Researcher: The target is a Sphingobacterium family 25 glycosyltransferase.

Target sequence: MKENIPVFAINLEDRIDRRDHILKQFAGKSEFEFTLFKAVRHKIGAVGLWRTVYNIVKEAGAKQLPYIIVCEDDHCFTPHYNVAELRNTIAKAEHLCSDILLGGVSHFEDAVQVEQELFWLNHFTGFQFAIIYKRFFQRILALRFNDDDDIDLKISEISGGIHCIYPFISIQEEFGYSDVTIKNAEPGIVEEYFVKSQKRLETLSFLRGHFDNLHNNKENGK

Starting nanobody, numbered sequentially: QVQLVESGGGLVQPGGSLRLSCAASGFTFGLFIMAWFRQAPGKEREGVSWLYLVVDKMTYVDSVKDRFTISRHNANNTVYLQMNMLKPEDTAIYYCAAWGPPNRYRLDEGKMYWGQGTQVTVSS

Here is the predicted structure of the unmutated complex.
């Protein structure tokens, strides 16, 4: 019997809309050991998220879990999600000494395809579905996190072992803006971020396939 | 430390033009959403135009569409608002605003940064 995949989904208790969404995303996916984890409330949302991730990683370390999935309550599975492929990719990235394996990113600076379904990347944004390996727990717990920091950028500063699943199995859902000062923000923009990022990776994957074919033809025909 | 410094405001006659500038520093510029807001006397602050730097997308409220253009200069981390065909109802203090990409802060809890504002007055 394969062990269930531990998932800690972060949710502020009074966000019923986000809670219902994330419960729906995991409904019927018995491969996950799902925990709805109470978010730390803080006047700065990024600090609240960080403190919640800190608490999750501390618990995972105490339980000696080999990895965990930290999931934000705006996570959406894409049609590319498949449990057997996820298990295989988690194992493959662990073999590559990954610190963190991301289900999808809204932005990144550089990327290199390392396997058909895996990219190495840096300076990412998009923390909604992150596999965190035990090798990285203590470095997360040792992080200094200031009021101006973001967890995805801080992780990018301390790790060169960041990988991402391709095609993306995770994107973010929009729940609107609640602050009157930003009430006219463009709907659908979050999806555009993920579409652009995946298209950039698609181009890199096409180029790798193209050059692999040239190399194989050269060896086989010459 | 994030800093936003506006400039380019002033007094202009109806039908005239102004170009506002917002110099940004203290953060990784290309990851942010940049925006112009305005506040007319006796009114609430309202959004005018947005620049989503990651996807290079610009949006506008209907009242300024076709008259205002938001743009950027990558090398100096500066955002502009070109305002043409100005009307008396465009009179306001104009503010530059910035915040991180939506997915980083869980959209409704993102920290926003504001400039000090620049006055635009459109009168005969």
């Amino acid at each position: 019997m394969k062990e269930n995949i531990p998932v800690f989904a972060i949710n502020l208790e009074d966000r019923i809309d986000r809670r219902d969404h994330i419960l729906k995303q995991f409904a019927g996916k018995s491969e996950f050991e799902f925990t709805l984890f109470k978010a730390v409330r803080h006047k700065i949302g990024a600090v609240g998220l960080w403190r919640t991730v800190y608490n999750i990683v501390k618990e995972a370390g105490a339980k000696q879990l080999p990895y965990i999935i930290v999931c934000e309550d705006d996570h959406c599975f894409t049609p590319h999600y498949n449990v057997a492929e996820l298990r295989n990719t988690i194992a493959k990235a662990e073999h590559l000494c990954s610190d963190i394996l991301l289900g999808g990113v809204s932005h990144f600076e550089d990327a290199v395809q390392v396997e058909q379904e895996l990219f190495w990347l840096n300076h990412f944004t998009g923390f909604q579905f992150a596999i965190i390996y035990k090798r990285f727990f203590q470095r997360i717990l040792a992080l200094r996190f200031n009021d101006d920091d973001d967890i995805d950028l801080k992780i990018s500063e301390i790790s060169g072992g960041i990988h991402c699943i391709y095609p993306f199995i995770s994107i973010q859902e929009e729940f609107g803006y609640s602050d009157v000062t930003i009430k006219n923000a463009e709907p659908g923009i979050v999806e555009e971020y993920f579409v652009k990022s995946q298209k950039r990776l698609e181009t890199l994957s096409f180029l790798r396939g193209h050059f692999d074919n040239l190399h194989n033809n050269k060896e086989n025909g010459k | 430390q994030v800093q936003l410094v506006e400039s380019g405001g002033g007094l202009v006659q109806p039908g005239g033009s102004l170009r506002l500038s917002c110099a940004a520093s203290g953060f990784t510029f290309g990851l942010f959403i940049m925006a112009w807001f305005r506040q007319a006397p006796g009114k609430e602050r309202e959004g005018v135009s947005w620049l989503y730097l990651v996807v290079d997308k610009m949006t506008y409220v209907d009242s300024v569409k076709d008259r205002f253009t938001i743009s950027r200069h990558n090398a100096n981390n500066t955002v502009y608002l070109q305002m043409n065909m100005l009307k008396p109802e465009d009179t306001a203090i104009y503010y530059c605003a910035a915040w991180g990409p939506p997915n980083r802060y869980r959209l409704d809890e993102g920290k926003m940064y504001w400039g000090q504002g620049t006055q635009v007055t459109v009168s005969s």

Modeller: All structures and binding effects here are computed, not measured.

Researcher: What do T59K and R104Y do together? The binder's Thr59, in CDR2, touches target Glu186, while Arg104, in CDR3, forms salt bridges with target Asp150 and Asp152.

Modeller: They are predicted to be neutral, so the starting design remains the parent. Tyr104 still touches Asp150, and in a shifted pose binder Arg106 pairs with that aspartate, perhaps offsetting the lost bridges.

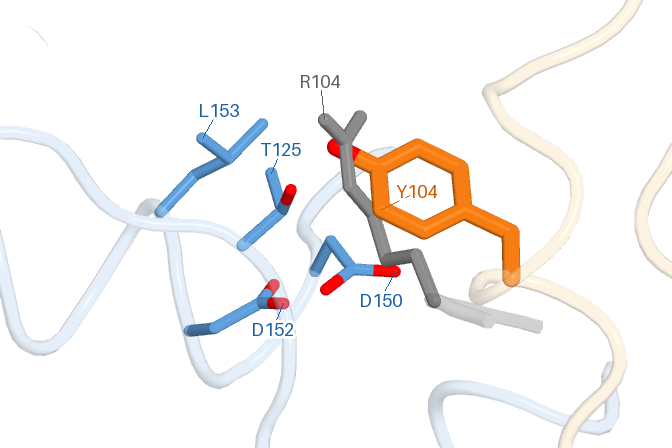
R104Y is shown near target Asp150 and Asp152, with the old side chain gray, the new one orange and target residues blue. In every panel, a dashed line is a polar contact in that particular model; only those that persist from model to model count as bonds in the text.

Researcher: And V54I with Y105V? Binder Val54 rests on target Tyr193, while Tyr105 has no consistent partner.

Modeller: The variant scores level with the parent and is set aside. Ile54 adds target His107 and Val105 reaches target Val190, but packing lost elsewhere may cancel these gains.

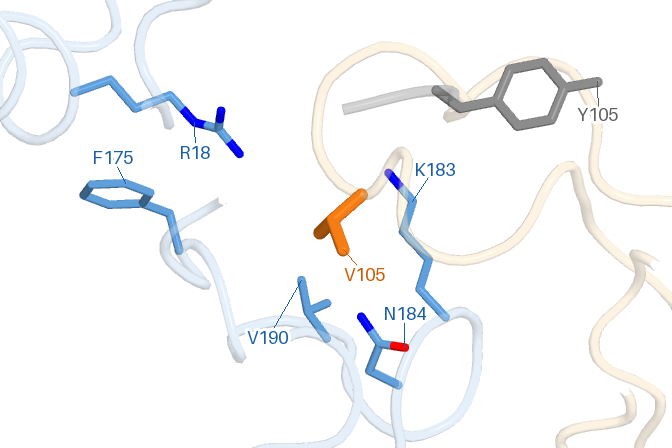
Y105V is shown near target Val190, with the old binder overlaid on the new pose.

Researcher: What about L31W with E109F? Leu31, in CDR1, touches target His107, and binder Glu109 grazes target Gly45.

Modeller: Predicted binding hardly changes, and the parent stays. Trp31 hydrogen-bonds to His107 and spreads across nearby target residues, while Phe109 only skims the surface. The pose shifts and sheds some CDR2 contacts, possibly balancing the extra packing.

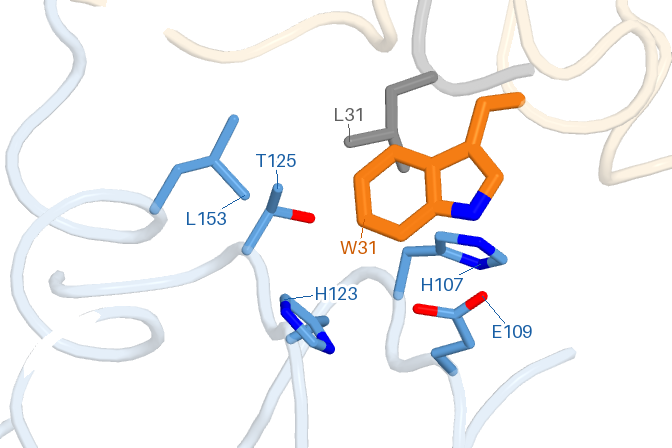
L31W is shown with target His107, Glu109, His123, Thr125 and Leu153.

Researcher: Suppose R104I alone removes the charge facing target Asp150 and Asp152?

Modeller: That is predicted to be neutral and is not kept. Ile104 merely brushes target Gln172, while binder Tyr105 gains target Leu49. The arginine's salt bridges appear dispensable.

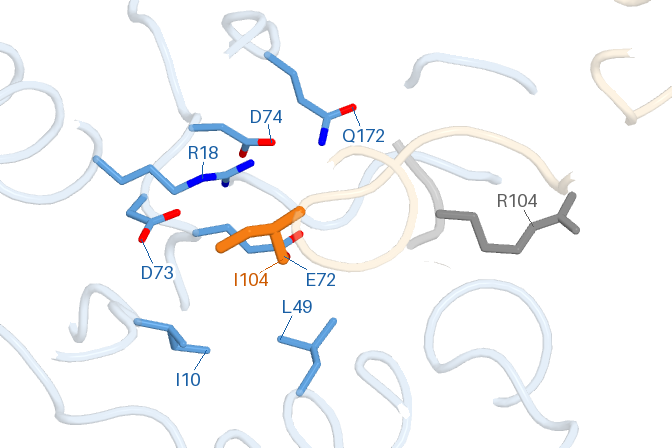
R104I is shown with target Leu49 and Gln172, the old binder superimposed on the new pose.

Researcher: How does V54K fare? Besides touching target Tyr193, Val54 makes a backbone hydrogen bond to target Lys196.

Modeller: It is predicted to weaken binding greatly and is dropped. No reliable pose emerges, but a positive charge may be costly at a partly nonpolar site near another lysine.

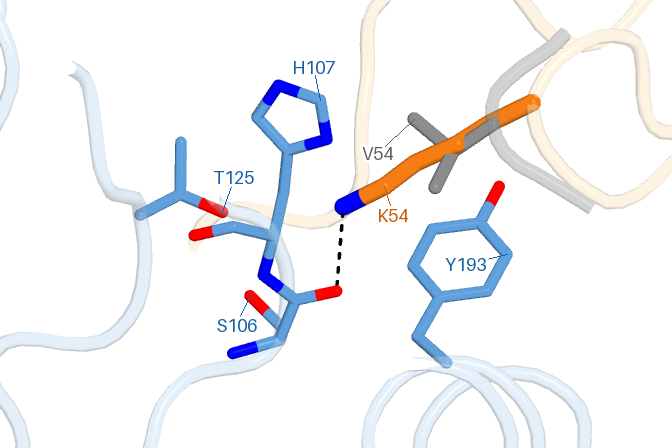
V54K is shown near target His107 and Tyr193.

Researcher: And Y52I with V54W? Next to Val54's site on target Tyr193, binder Tyr52 lies against target Glu186 and Ile189, hydrogen-bonding to the former's backbone.

Modeller: The modelled interaction gets weaker, so the parent stands. The pose is uncertain. Losing the tyrosine or crowding position 54 could each be responsible.

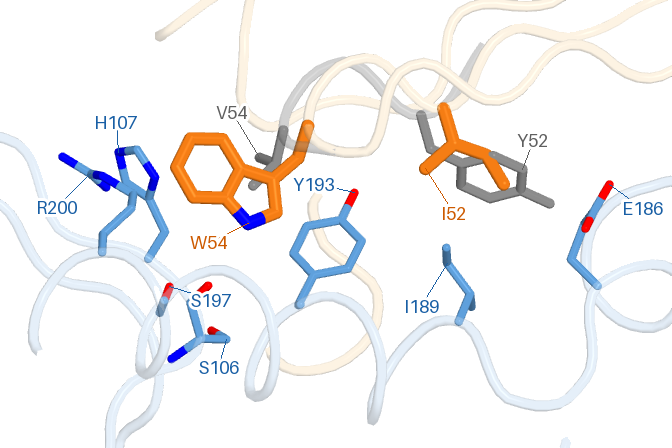
Y52I and V54W are shown with target Glu186, Ile189 and Tyr193.

Researcher: What of E109W, at the binder glutamate that just reaches target Gly45?

Modeller: This variant is less likely to bind, by the model, and is discarded. Without a dependable pose, contacts cannot explain why. Phenylalanine was tolerated here, though alongside L31W.

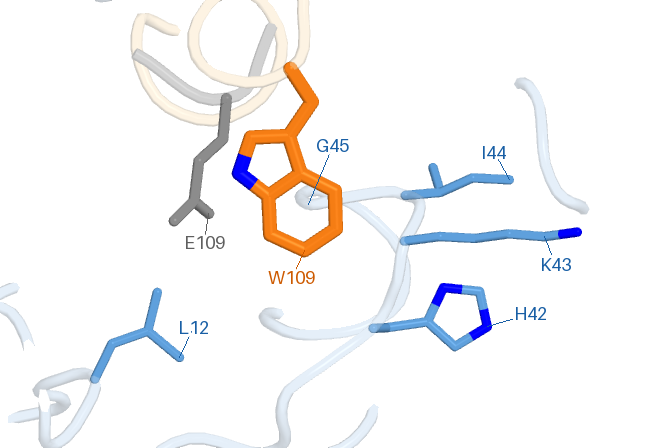
E109W is shown beside target Ile44 and Gly45.

Researcher: Y52K replaces the ring lying on target Glu186 and Ile189. What follows?

Modeller: It is predicted to be strongly deleterious and is rejected. The binder cannot be placed with confidence. Presumably an opposite charge near Glu186 cannot replace the tyrosine's packing and hydrogen bond.

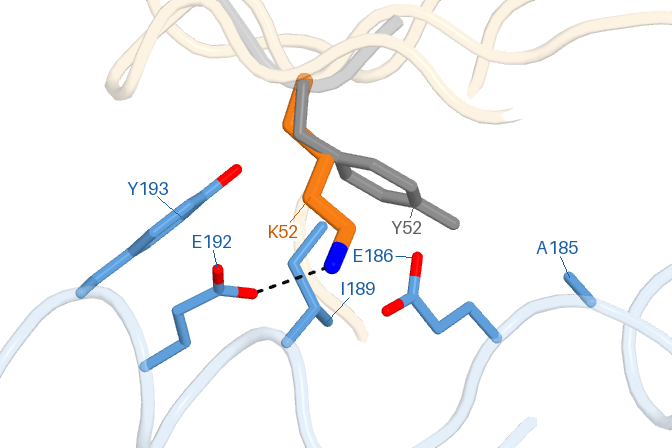
Y52K is shown with target Glu186, Ile189 and Glu192.

Researcher: And V55Q with W99L? Binder Val55 sits against Ile189, Glu192 and Tyr193 on a target helix, while Trp99 makes no lasting target contact.

Modeller: The modelled interaction gets much weaker, and neither is kept. The pose is unresolved. Polar glutamine may suit that patch poorly, or Trp99 may support CDR3's shape.

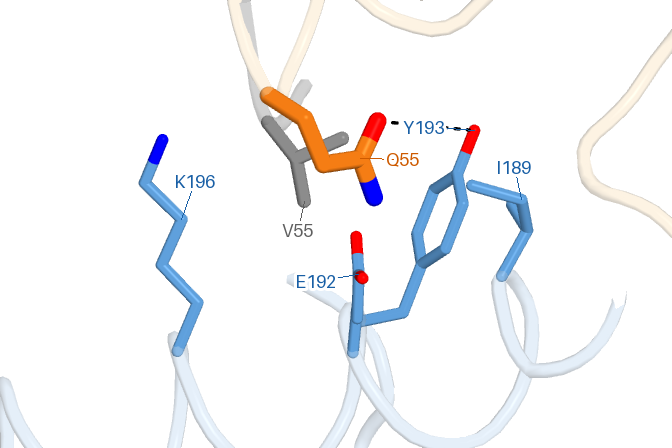
V55Q is shown against target Ile189, Glu192 and Tyr193.

Researcher: What about R104S with L107N? Arg104 pairs with target Asp150 and Asp152, and binder Leu107 lacks a regular partner.

Modeller: The pair is predicted to strengthen binding, and this variant becomes the parent. The pose shifts: Ser104 hydrogen-bonds to target Asp74, Asn107 to target Tyr177, and binder Met112 meets target Lys183. Small polar residues may seat the loop better, though neither mutation can be credited alone.

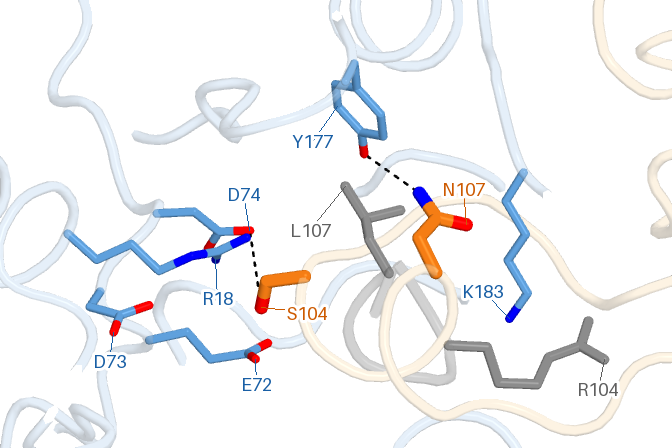
R104S and L107N are shown with target Asp74 and Tyr177, the old binder overlaid on the new pose.

Researcher: And V54P with S104T? Val54 now touches target His107 and Tyr193, and Ser104 bonds to target Asp74.

Modeller: In the model, it scores below the parent, which is retained. Pro54 keeps Tyr193 but loses His107, while Thr104 switches to target Tyr177. Either lost contact might matter, as might proline's rigidity.

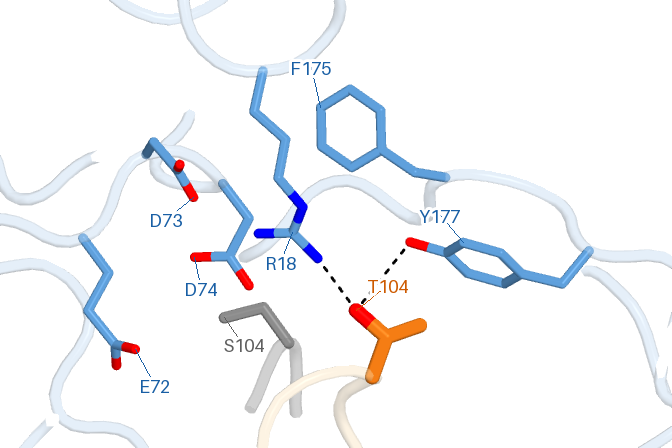
S104T is shown with target Asp74 and Tyr177.

Researcher: How about V54F at that same site, with P101V, where the binder's proline touches target Thr125?

Modeller: The modelled interaction is about as strong, so neither carries forward. Val101 keeps Thr125. Phe54 extends to target Arg200 but loses the backbone hydrogen bond to target Lys196, perhaps an even trade.

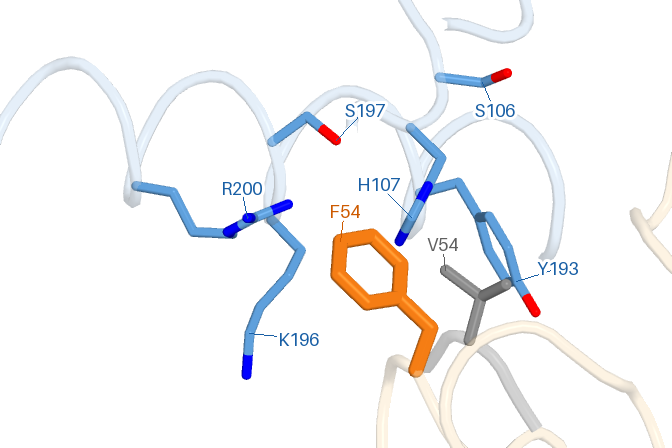
V54F is shown among target His107, Tyr193, Lys196 and Arg200.

Researcher: What do V55I and M112V do? Val55 contacts target Glu192 and Tyr193, and Met112 leans on target Lys183.

Modeller: They make the nanobody more likely to bind, by the model, and both enter the parent. Ile55 also reaches target Lys196, Val112 moves to target Ile182, and binder Tyr105 gains target Ile10. Closer nonpolar fit at either site is a plausible cause.

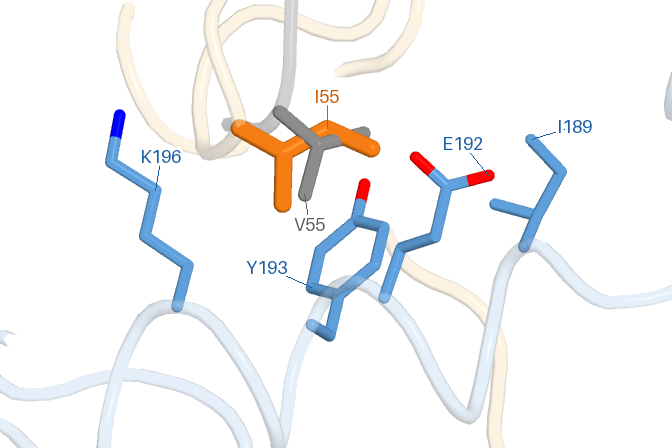
V55I is shown against target Glu192, Tyr193 and Lys196.

Researcher: And K111R? In this parent, Lys111 has no stable hold on the target.

Modeller: It is predicted to be beneficial and is kept. Arg111 lies against target Ile44 and Asp148, hydrogen-bonds to the backbones of Asp148 and Asp149, and forms a salt bridge with Asp150. Its broad guanidinium group probably engages this acidic target loop in more directions than lysine's amine can.

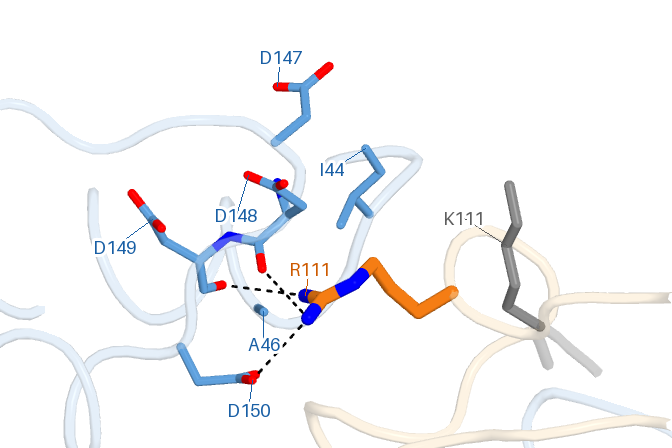
K111R is shown with target Ile44, Asp148, Asp149 and Asp150.

Researcher: What about K57R with Y105L? Binder Lys57 bridges to target Glu186 and Glu192. Tyr105 now nestles against target Ile10, Leu12 and Leu49, its backbone bonded to that of target Ala46.

Modeller: Together they are predicted to weaken binding, so the parent stays. Arg57 preserves both salt bridges, whereas Leu105 retains only Leu12. That suggests the missing ring is the cost, although the mutations are not separated.

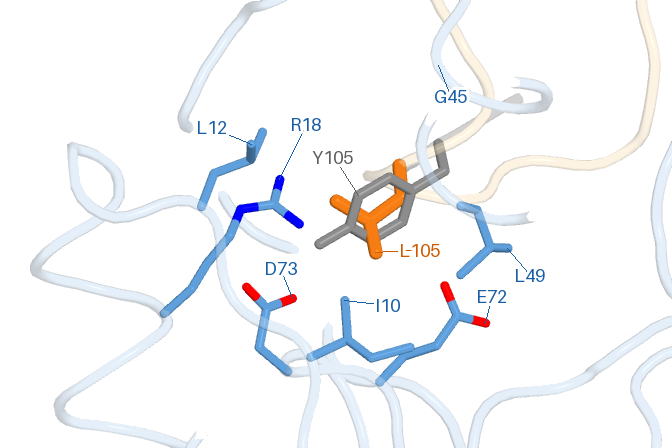
Y105L is shown with target Ile10, Leu12 and Leu49.

Researcher: Which design comes out best overall?

Modeller: The one carrying V55I, R104S, L107N, K111R and M112V. It scores far above the start in predicted binding, with a confidently modelled interface.

Its sequence: QVQLVESGGGLVQPGGSLRLSCAASGFTFGLFIMAWFRQAPGKEREGVSWLYLVIDKMTYVDSVKDRFTISRHNANNTVYLQMNMLKPEDTAIYYCAAWGPPNSYRNDEGRVYWGQGTQVTVSS

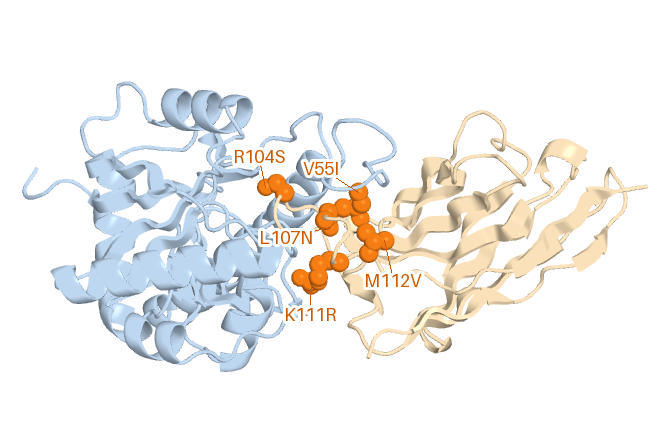
The final complex is shown with the target pale blue, the binder pale orange and the mutated side chains as orange spheres.

Researcher: So what does this target want from a binder?

Modeller: In CDR2, the predictions favor Tyr52 and nonpolar residues at 54 and 55, best seen as valine and isoleucine, against the target helix around Ile189 and Tyr193. A positive residue at 57 complements target Glu186 and Glu192.

In CDR3, they favor arginine at 111 for the target's acidic loop, the only gain traced to a single mutation, with binder Arg106 pairing nearby. Paired mutations suggest small polar residues at 104 and 107, an aromatic at 105 for target Ile10, Leu12 and Leu49, and valine at 112 for target Ile182.

They argue against lysine at 52 or 54, tryptophan at 109, and V55Q combined with W99L. Larger aromatics at 31 or 54 can add contacts, but the variants carrying them show no predicted gain.